The target is a HIT domain-containing protein from Burkholderiales.

Target sequence: MTMATTGPVPGCPFCEGPGGRIVFEGTKLRVIHAEEAGFPAFYRVIWREHAAEFSDLSAADRVLCMEAVTVVEQCLREHLSPAKINLAALGNMVPHLHWHVIARFAGDTHFPGSVWAPVQREADAAQLAAVAERLPELERAMMARLGTRSF

Starting binder: MELVVKSDFSDEEVERIVELLKEYLERRYGITDVDERGYRIKLIGDSDMAKLYFQAIKGPGEYYLLLAFLVYRDGDEIVLEAAPL

In silico complex, binder last:
Amino acid sequence: MTMATTGPVPGCPFCEGPGGRIVFEGTKLRVIHAEEAGFPAFYRVIWREHAAEFSDLSAADRVLCMEAVTVVEQCLREHLSPAKINLAALGNMVPHLHWHVIARFAGDTHFPGSVWAPVQREADAAQLAAVAERLPELERAMMARLGTRSF
Amino acid sequence: MELVVKSDFSDEEVERIVELLKEYLERRYGITDVDERGYRIKLIGDSDMAKLYFQAIKGPGEYYLLLAFLVYRDGDEIVLEAAPL
Repeated sequence: MTMATTGPVPGCPFCEGPGGRIVFEGTKLRVIHAEEAGFPAFYRVIWREHAAEFSDLSAADRVLCMEAVTVVEQCLREHLSPAKINLAALGNMVPHLHWHVIARFAGDTHFPGSVWAPVQREADAAQLAAVAERLPELERAMMARLGTRSF
Repeated sequence: MELVVKSDFSDEEVERIVELLKEYLERRYGITDVDERGYRIKLIGDSDMAKLYFQAIKGPGEYYLLLAFLVYRDGDEIVLEAAPL
């Protein structure tokens, strides 16, 4: 049984634009940095075509998508040593297939809740700045690793 | 600001929605120049439950902020509630 994708959807932010700062742009997907207050290491892997659900992708494309997610996660772990990586698709507001990849720290503003739950504590400006300073290097690593195959 | 409205909210209600968005942007992101910048705001959907998108765009391919909100009526109040993408 084959699930169909649709063409571009008017009004969809991921069809109409990149969705954030592009870190990598491939033929089937892109990786962007998302500006999220309190979370300097917040990335999205966005499928290029407008697919509503993960299972609308072929088996090979599902593997390809999750391999890109894995590269992003590994770069975050290697460079930032976070307490945890959060992976989430969601899509209730933007029903265009994407995966959030978010580095979480025990002292972040929301831990242990999701980044969309109620705030638990004030931001640690020094920690946020320290994480932000590491982004150019980890993003270069993402670009290098993602560029080794046809994503 | 560029404002696109594809909803059945009244003009007065849209004005209130934009004011709520400005309060959120100032509080959470320190953004106070919405009227002076080419930011994009889209309000789409039925007035019972609409979606609002805010984009701070530097130029083609250069976004630096994308936020999404649910917009709905709760009695006489209009609610703007930040939501995950």

Every structure and outcome we'll discuss is a computed prediction, not a measurement.

## Step 1: Y29→R, K51→I, L85→P

We begin with three binder residues. Helical Y29 hydrogen-bonds to target A37, strand residue K51 to target N92, and terminal L85 nestles against target F14, R44 and V94. Substituting arginine, isoleucine and proline gives a predicted loss, so the start remains our working design. Both hydrogen bonds disappear, as do position 85's packing and backbone bond to target V94. Any of these could contribute.

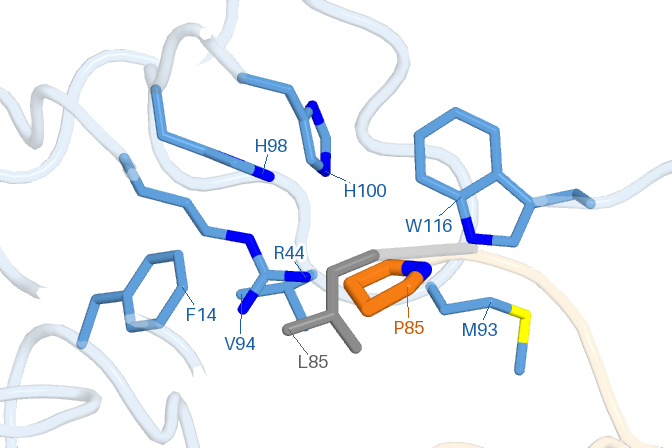
L85→P near target F14, R44 and V94, with the old side chain gray, the new orange and the target blue. In every panel, a dashed line is a polar contact in that particular model; the text follows the consensus of the predictions, so the two can differ.

## Step 2: L66→M, L70→V

On the binder's fourth strand, L66 touches target P13 and F14, and L70 meets target M93. Methionine and valine score about level with the working design, and we keep neither. Both preserve those contacts, and M66 adds target G19, suggesting some latitude in hydrophobic shape.

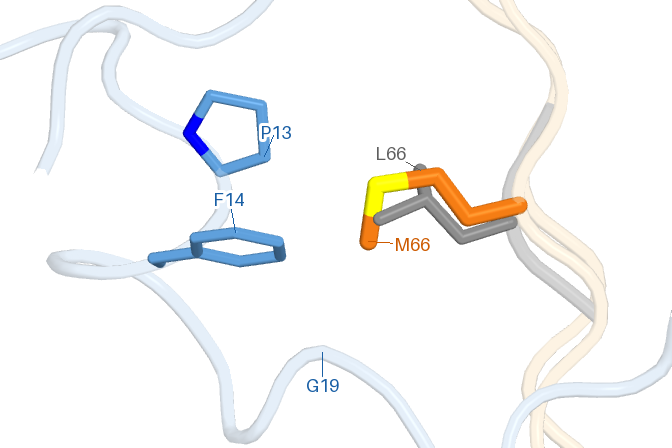
L66→M beside target P13, F14 and G19.

## Step 3: G61→R, L66→F

Loop residue G61, which grazes target P18, becomes arginine, while L66, against target P13 and F14, becomes phenylalanine. The prediction hardly moves, and neither is retained. R61 reaches target I22 and F66 adds target V94, so extra contact need not help.

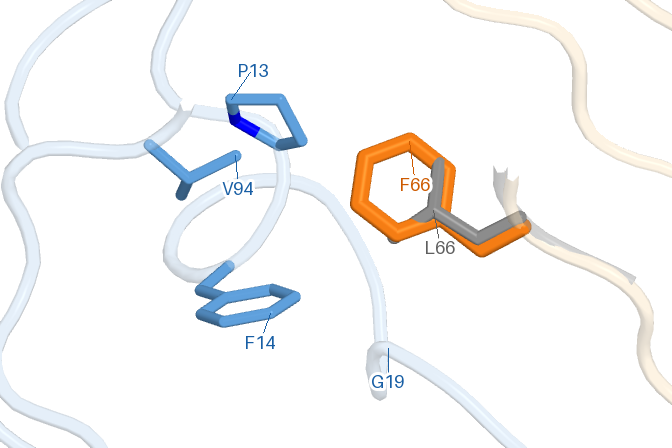
L66→F among target P13, F14 and V94.

## Step 4: Y29→V, F69→L, P84→D

Here Y29 bonds to target A37, strand residue F69 brushes target M93, and loop residue P84 rests on target L90 and W116. Replacing all three is roughly neutral in silico, and the working design stands. V29 loses the bond, while D84 keeps its neighbours and hydrogen-bonds to target N92. The effects may offset each other.

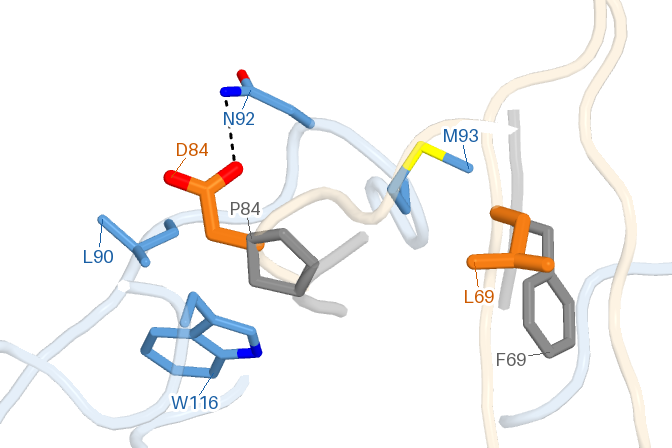
P84→D and F69→L with target L90, N92, M93 and W116.

## Step 5: L85→I

What about isoleucine for the leucine lying against target F14, R44 and V94? Predicted binding is essentially unchanged, so leucine stays. I85 trades target F14 for M93, and a backbone bond to target V94 for one to H98, apparently an even exchange.

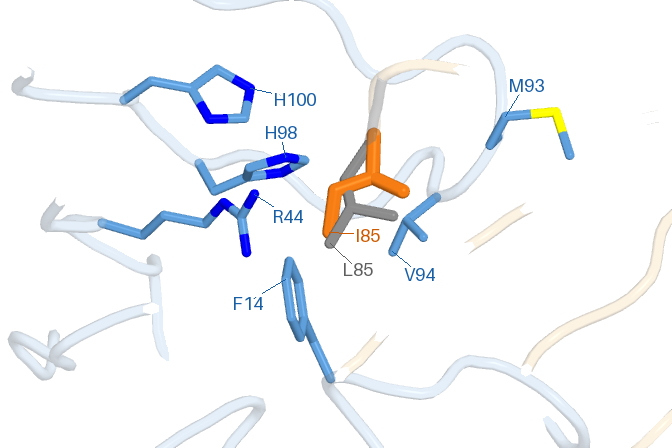
L85→I near target F14, R44, M93, V94 and H98.

## Step 6: Q55→Y

Q55, on the binder's third strand, only skims target P13. With tyrosine there, the design outperforms its parent in silico and becomes our working design. Y55 settles against that proline, a favourable partner for aromatic rings, which probably explains the gain. Elsewhere, binder K58 pairs with target E35, and binder Y29 loses its hydrogen bond.

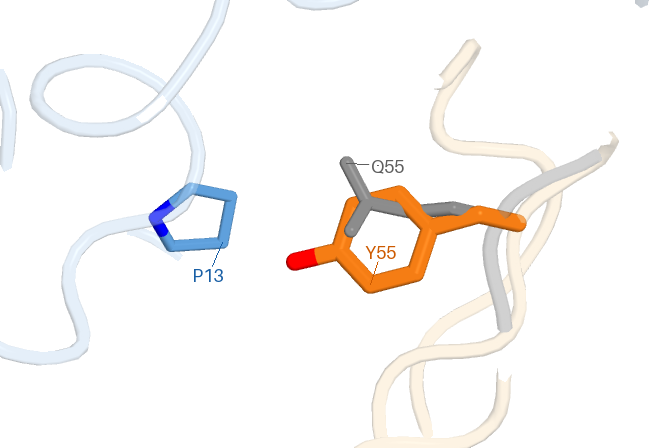
Q55→Y beside target P13.

## Step 7: K51→L, L66→F, L85→K

K51 now leans on target M93, L66 grazes target E35 and E36, and L85 contacts target R44 and V94. This variant scores far below the working design and is dropped. K85 forms a salt bridge with target E36 but brings its positive charge beside R44. Repulsion is plausible, although the other substitutions may share responsibility.

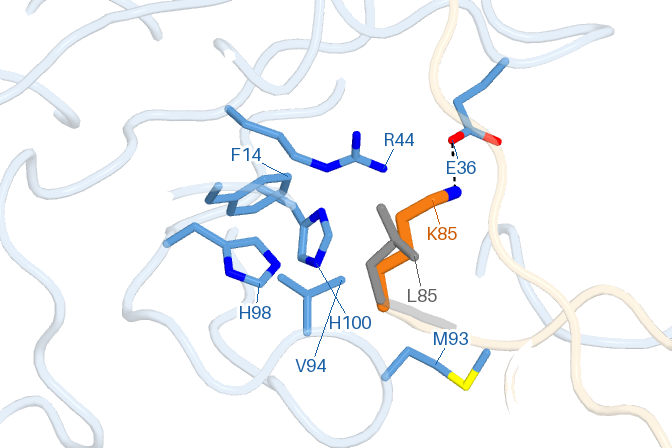
L85→K near target E36, R44 and V94.

## Step 8: Y64→W

Loop residue Y64 lies against target G20 and R21. The tryptophan variant is expected to be a weaker binder, so we keep tyrosine. W64 leaves those partners for target E35; perhaps the larger ring fits poorly in this version of the loop.

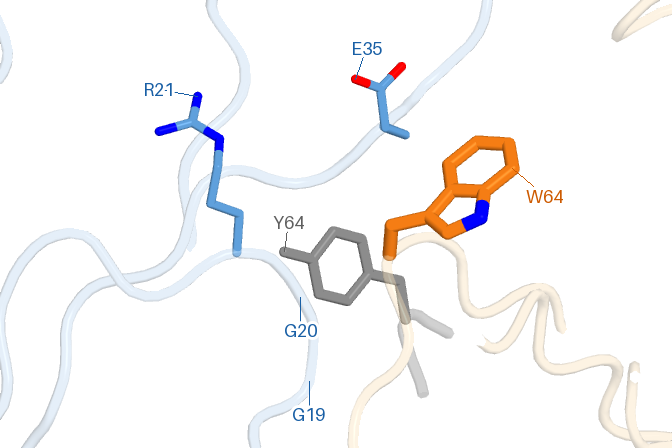
Y64→W with target G20, R21 and E35.

## Step 9: Y63→R, L67→K, L85→I

Loop residue Y63 skirts target P18 through G20, strand residue L67 has no consistent partner, and L85 touches target R44 and V94. Together, the substitutions bring a predicted gain, and all carry forward. R63 and K67 form salt bridges with target E35 and E36, and I85 picks up target F14. Binder R40 also pairs with target E16. Matching the acidic surface seems the likeliest reason, since isoleucine alone was neutral earlier.

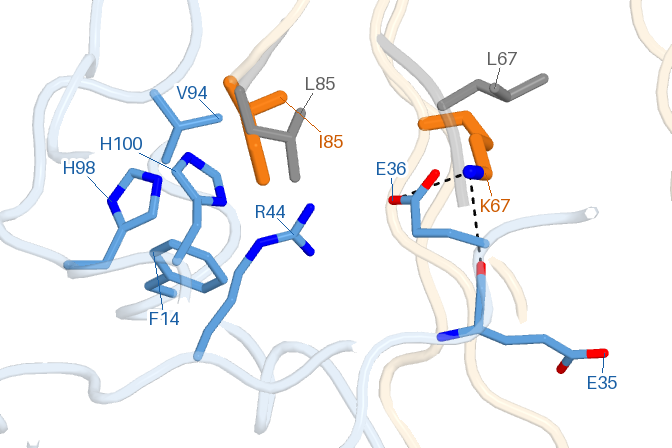
L85→I and L67→K with target F14, E35, E36 and R44.

## Step 10: Y29→F, F69→L, I85→M

Y29 now spans target E35 to A37, bonding again to A37's backbone. F69 brushes target M93, and I85 meets target F14, R44 and V94. The result is a large predicted loss, and we discard it. F29 lacks the bonding hydroxyl and loses target E36, while L69 and M85 keep their partners. Some packing slips elsewhere, but the contacts don't fully explain so steep a drop.

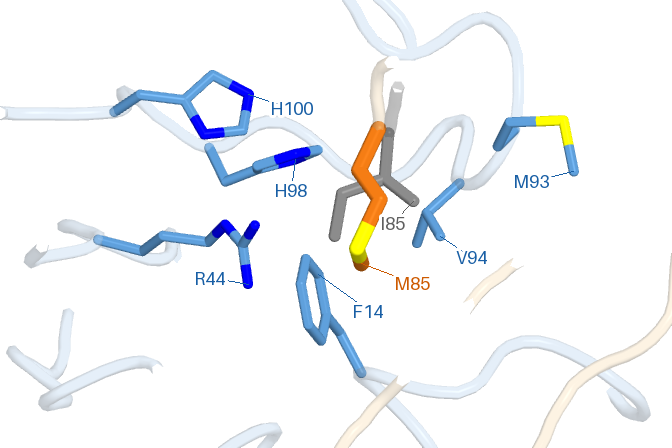
I85→M among target F14, R44 and V94.

## Step 11: Y29→F, R40→L

Y29 has its hydrogen bond to target A37, and second-strand R40 its salt bridge to target E16. With phenylalanine and leucine, the design is predicted to bind more weakly and is set aside. Both polar links vanish and the binder shifts position; either loss could matter.

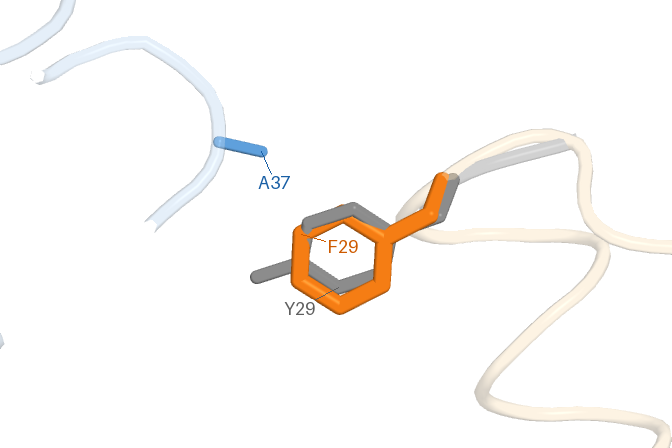
Y29→F near target A37, with the old binder overlaid on the new pose.

## Step 12: R28→K

R28, in the binder's first helix, scarcely reaches target A37. Lysine scores about the same, so arginine remains. The new side chain is just as peripheral, which probably explains the indifference.

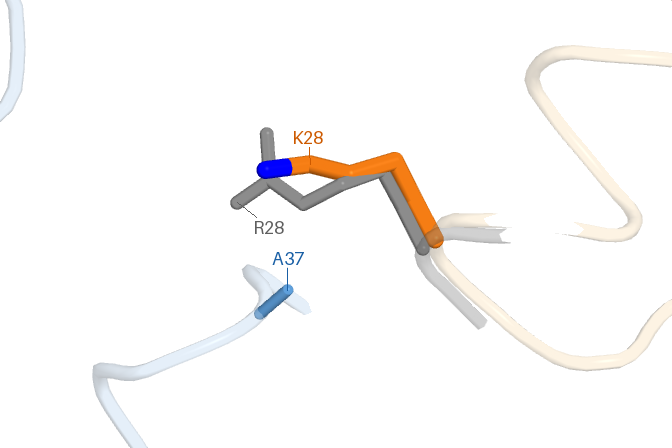
R28→K beside target A37.

## Step 13: K42→R, Y64→W

Second-strand K42 hydrogen-bonds to target G11 and pairs with target E16, while Y64 covers target P18 and G20. The double substitution scores above the working design and replaces it. R42 retains only packing against G11, and W64 extends to target R21. Tryptophan alone was unfavourable earlier, so it may depend on its new neighbour R63, or the gain may come from R42.

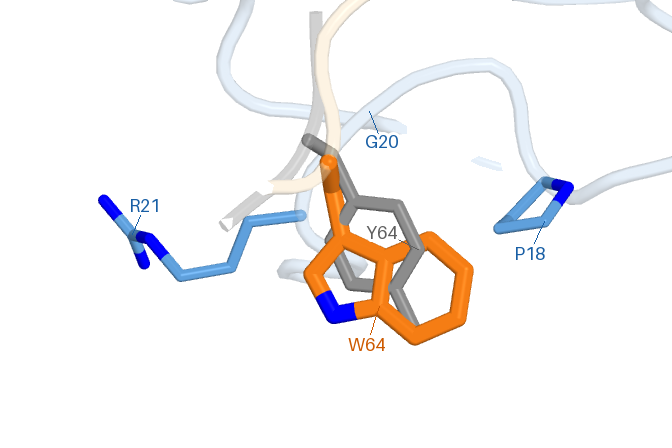
Y64→W with target P18, G20 and R21.

## Step 14: A83→Q

A83, in the binder's terminal loop, sits against target M93. Glutamine makes no appreciable predicted difference and isn't adopted. It touches the same methionine, suggesting spare room with little to gain.

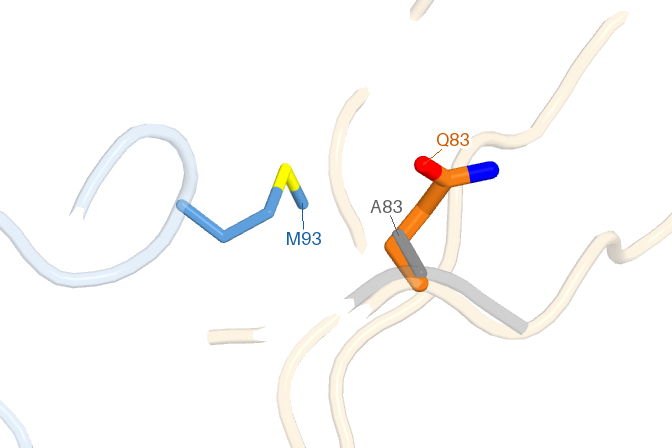
A83→Q beside target M93.

## Step 15: R40→H, W64→N, L66→S

R40 pairs with target E16, W64 covers target P18, G20 and R21, and L66 meets target P13 and F14. The variant underperforms in silico, leaving the working design unchanged. N64 hydrogen-bonds to target G20, but the salt bridge goes and S66 leaves the hydrophobic patch. The new bonds apparently cannot compensate.

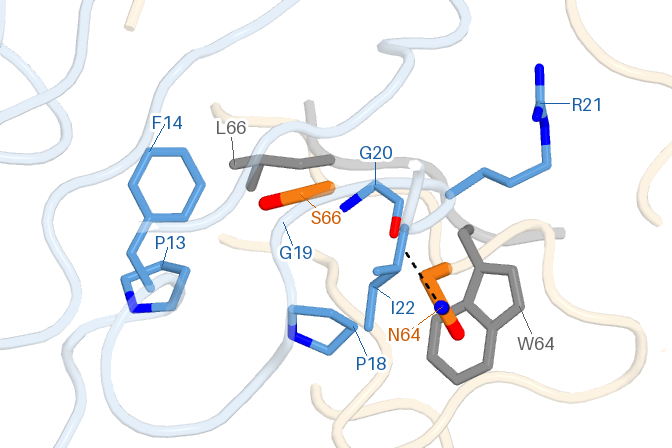
W64→N and L66→S near target P13, F14, G19 and G20.

## Step 16: R40→P, K67→H, A68→Q

R40 and K67 pair with target E16 and E36, and strand residue A68 touches target M93. This variant is predicted to bind far more weakly and is rejected. Q68 still reaches M93, but both salt bridges disappear, a likely cost. Proline may also distort its strand.

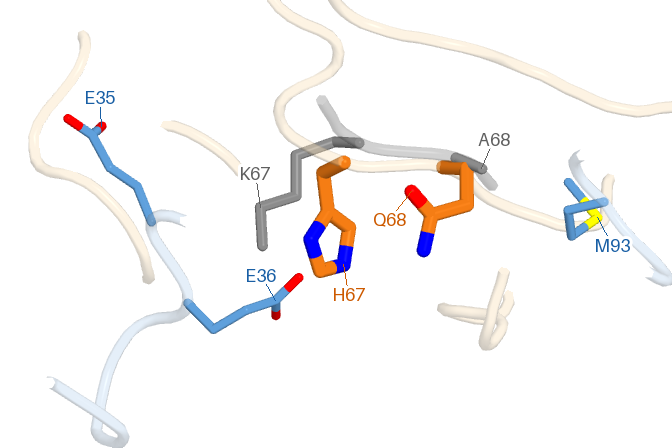
A68→Q and K67→H with target E35, E36 and M93.

## What this target wants

The best design comes from step 13 and is expected to be a far stronger binder than the start. It carries K42→R, Q55→Y, Y63→R, Y64→W, L67→K and L85→I.

Final binder: MELVVKSDFSDEEVERIVELLKEYLERRYGITDVDERGYRIRLIGDSDMAKLYFYAIKGPGERWLLKAFLVYRDGDEIVLEAAPI

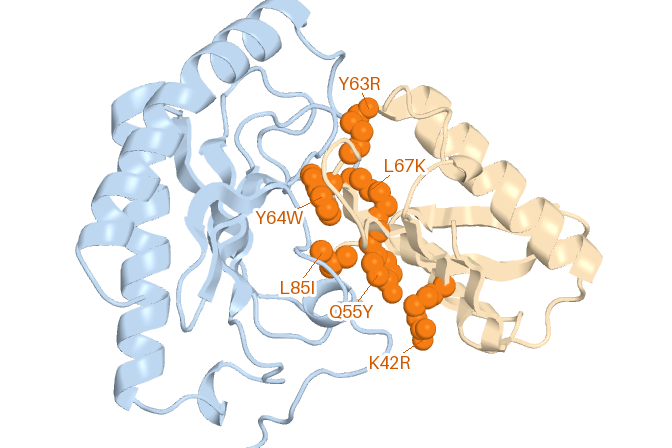
The final complex, with the target pale blue, the binder pale orange and substituted side chains as orange spheres.

The predictions favor positive side chains at binder positions 40, 63 and 67, facing target E16, E35 and E36. They favor tyrosine at 55 against target P13, the only gain traced to a single substitution. An aromatic ring at 64 suits the target loop around G20, though which ring depends on context.

Binder K51, Y53, A68, L70 and A83 gather around target M93, and position 66 accepts several hydrophobic shapes against target P13 and F14. At 85, leucine or isoleucine fits beside target R44 and V94, with its backbone bonded to target G91. Tyrosine is a reasonable choice at 29, although its hydrogen bond isn't always needed.

The warnings come from combined substitutions, so they are tentative: the predictions disfavor proline, lysine or methionine at 85, phenylalanine or arginine at 29, small polar residues at 64 and 66, and removing the positive charges at 40 and 67.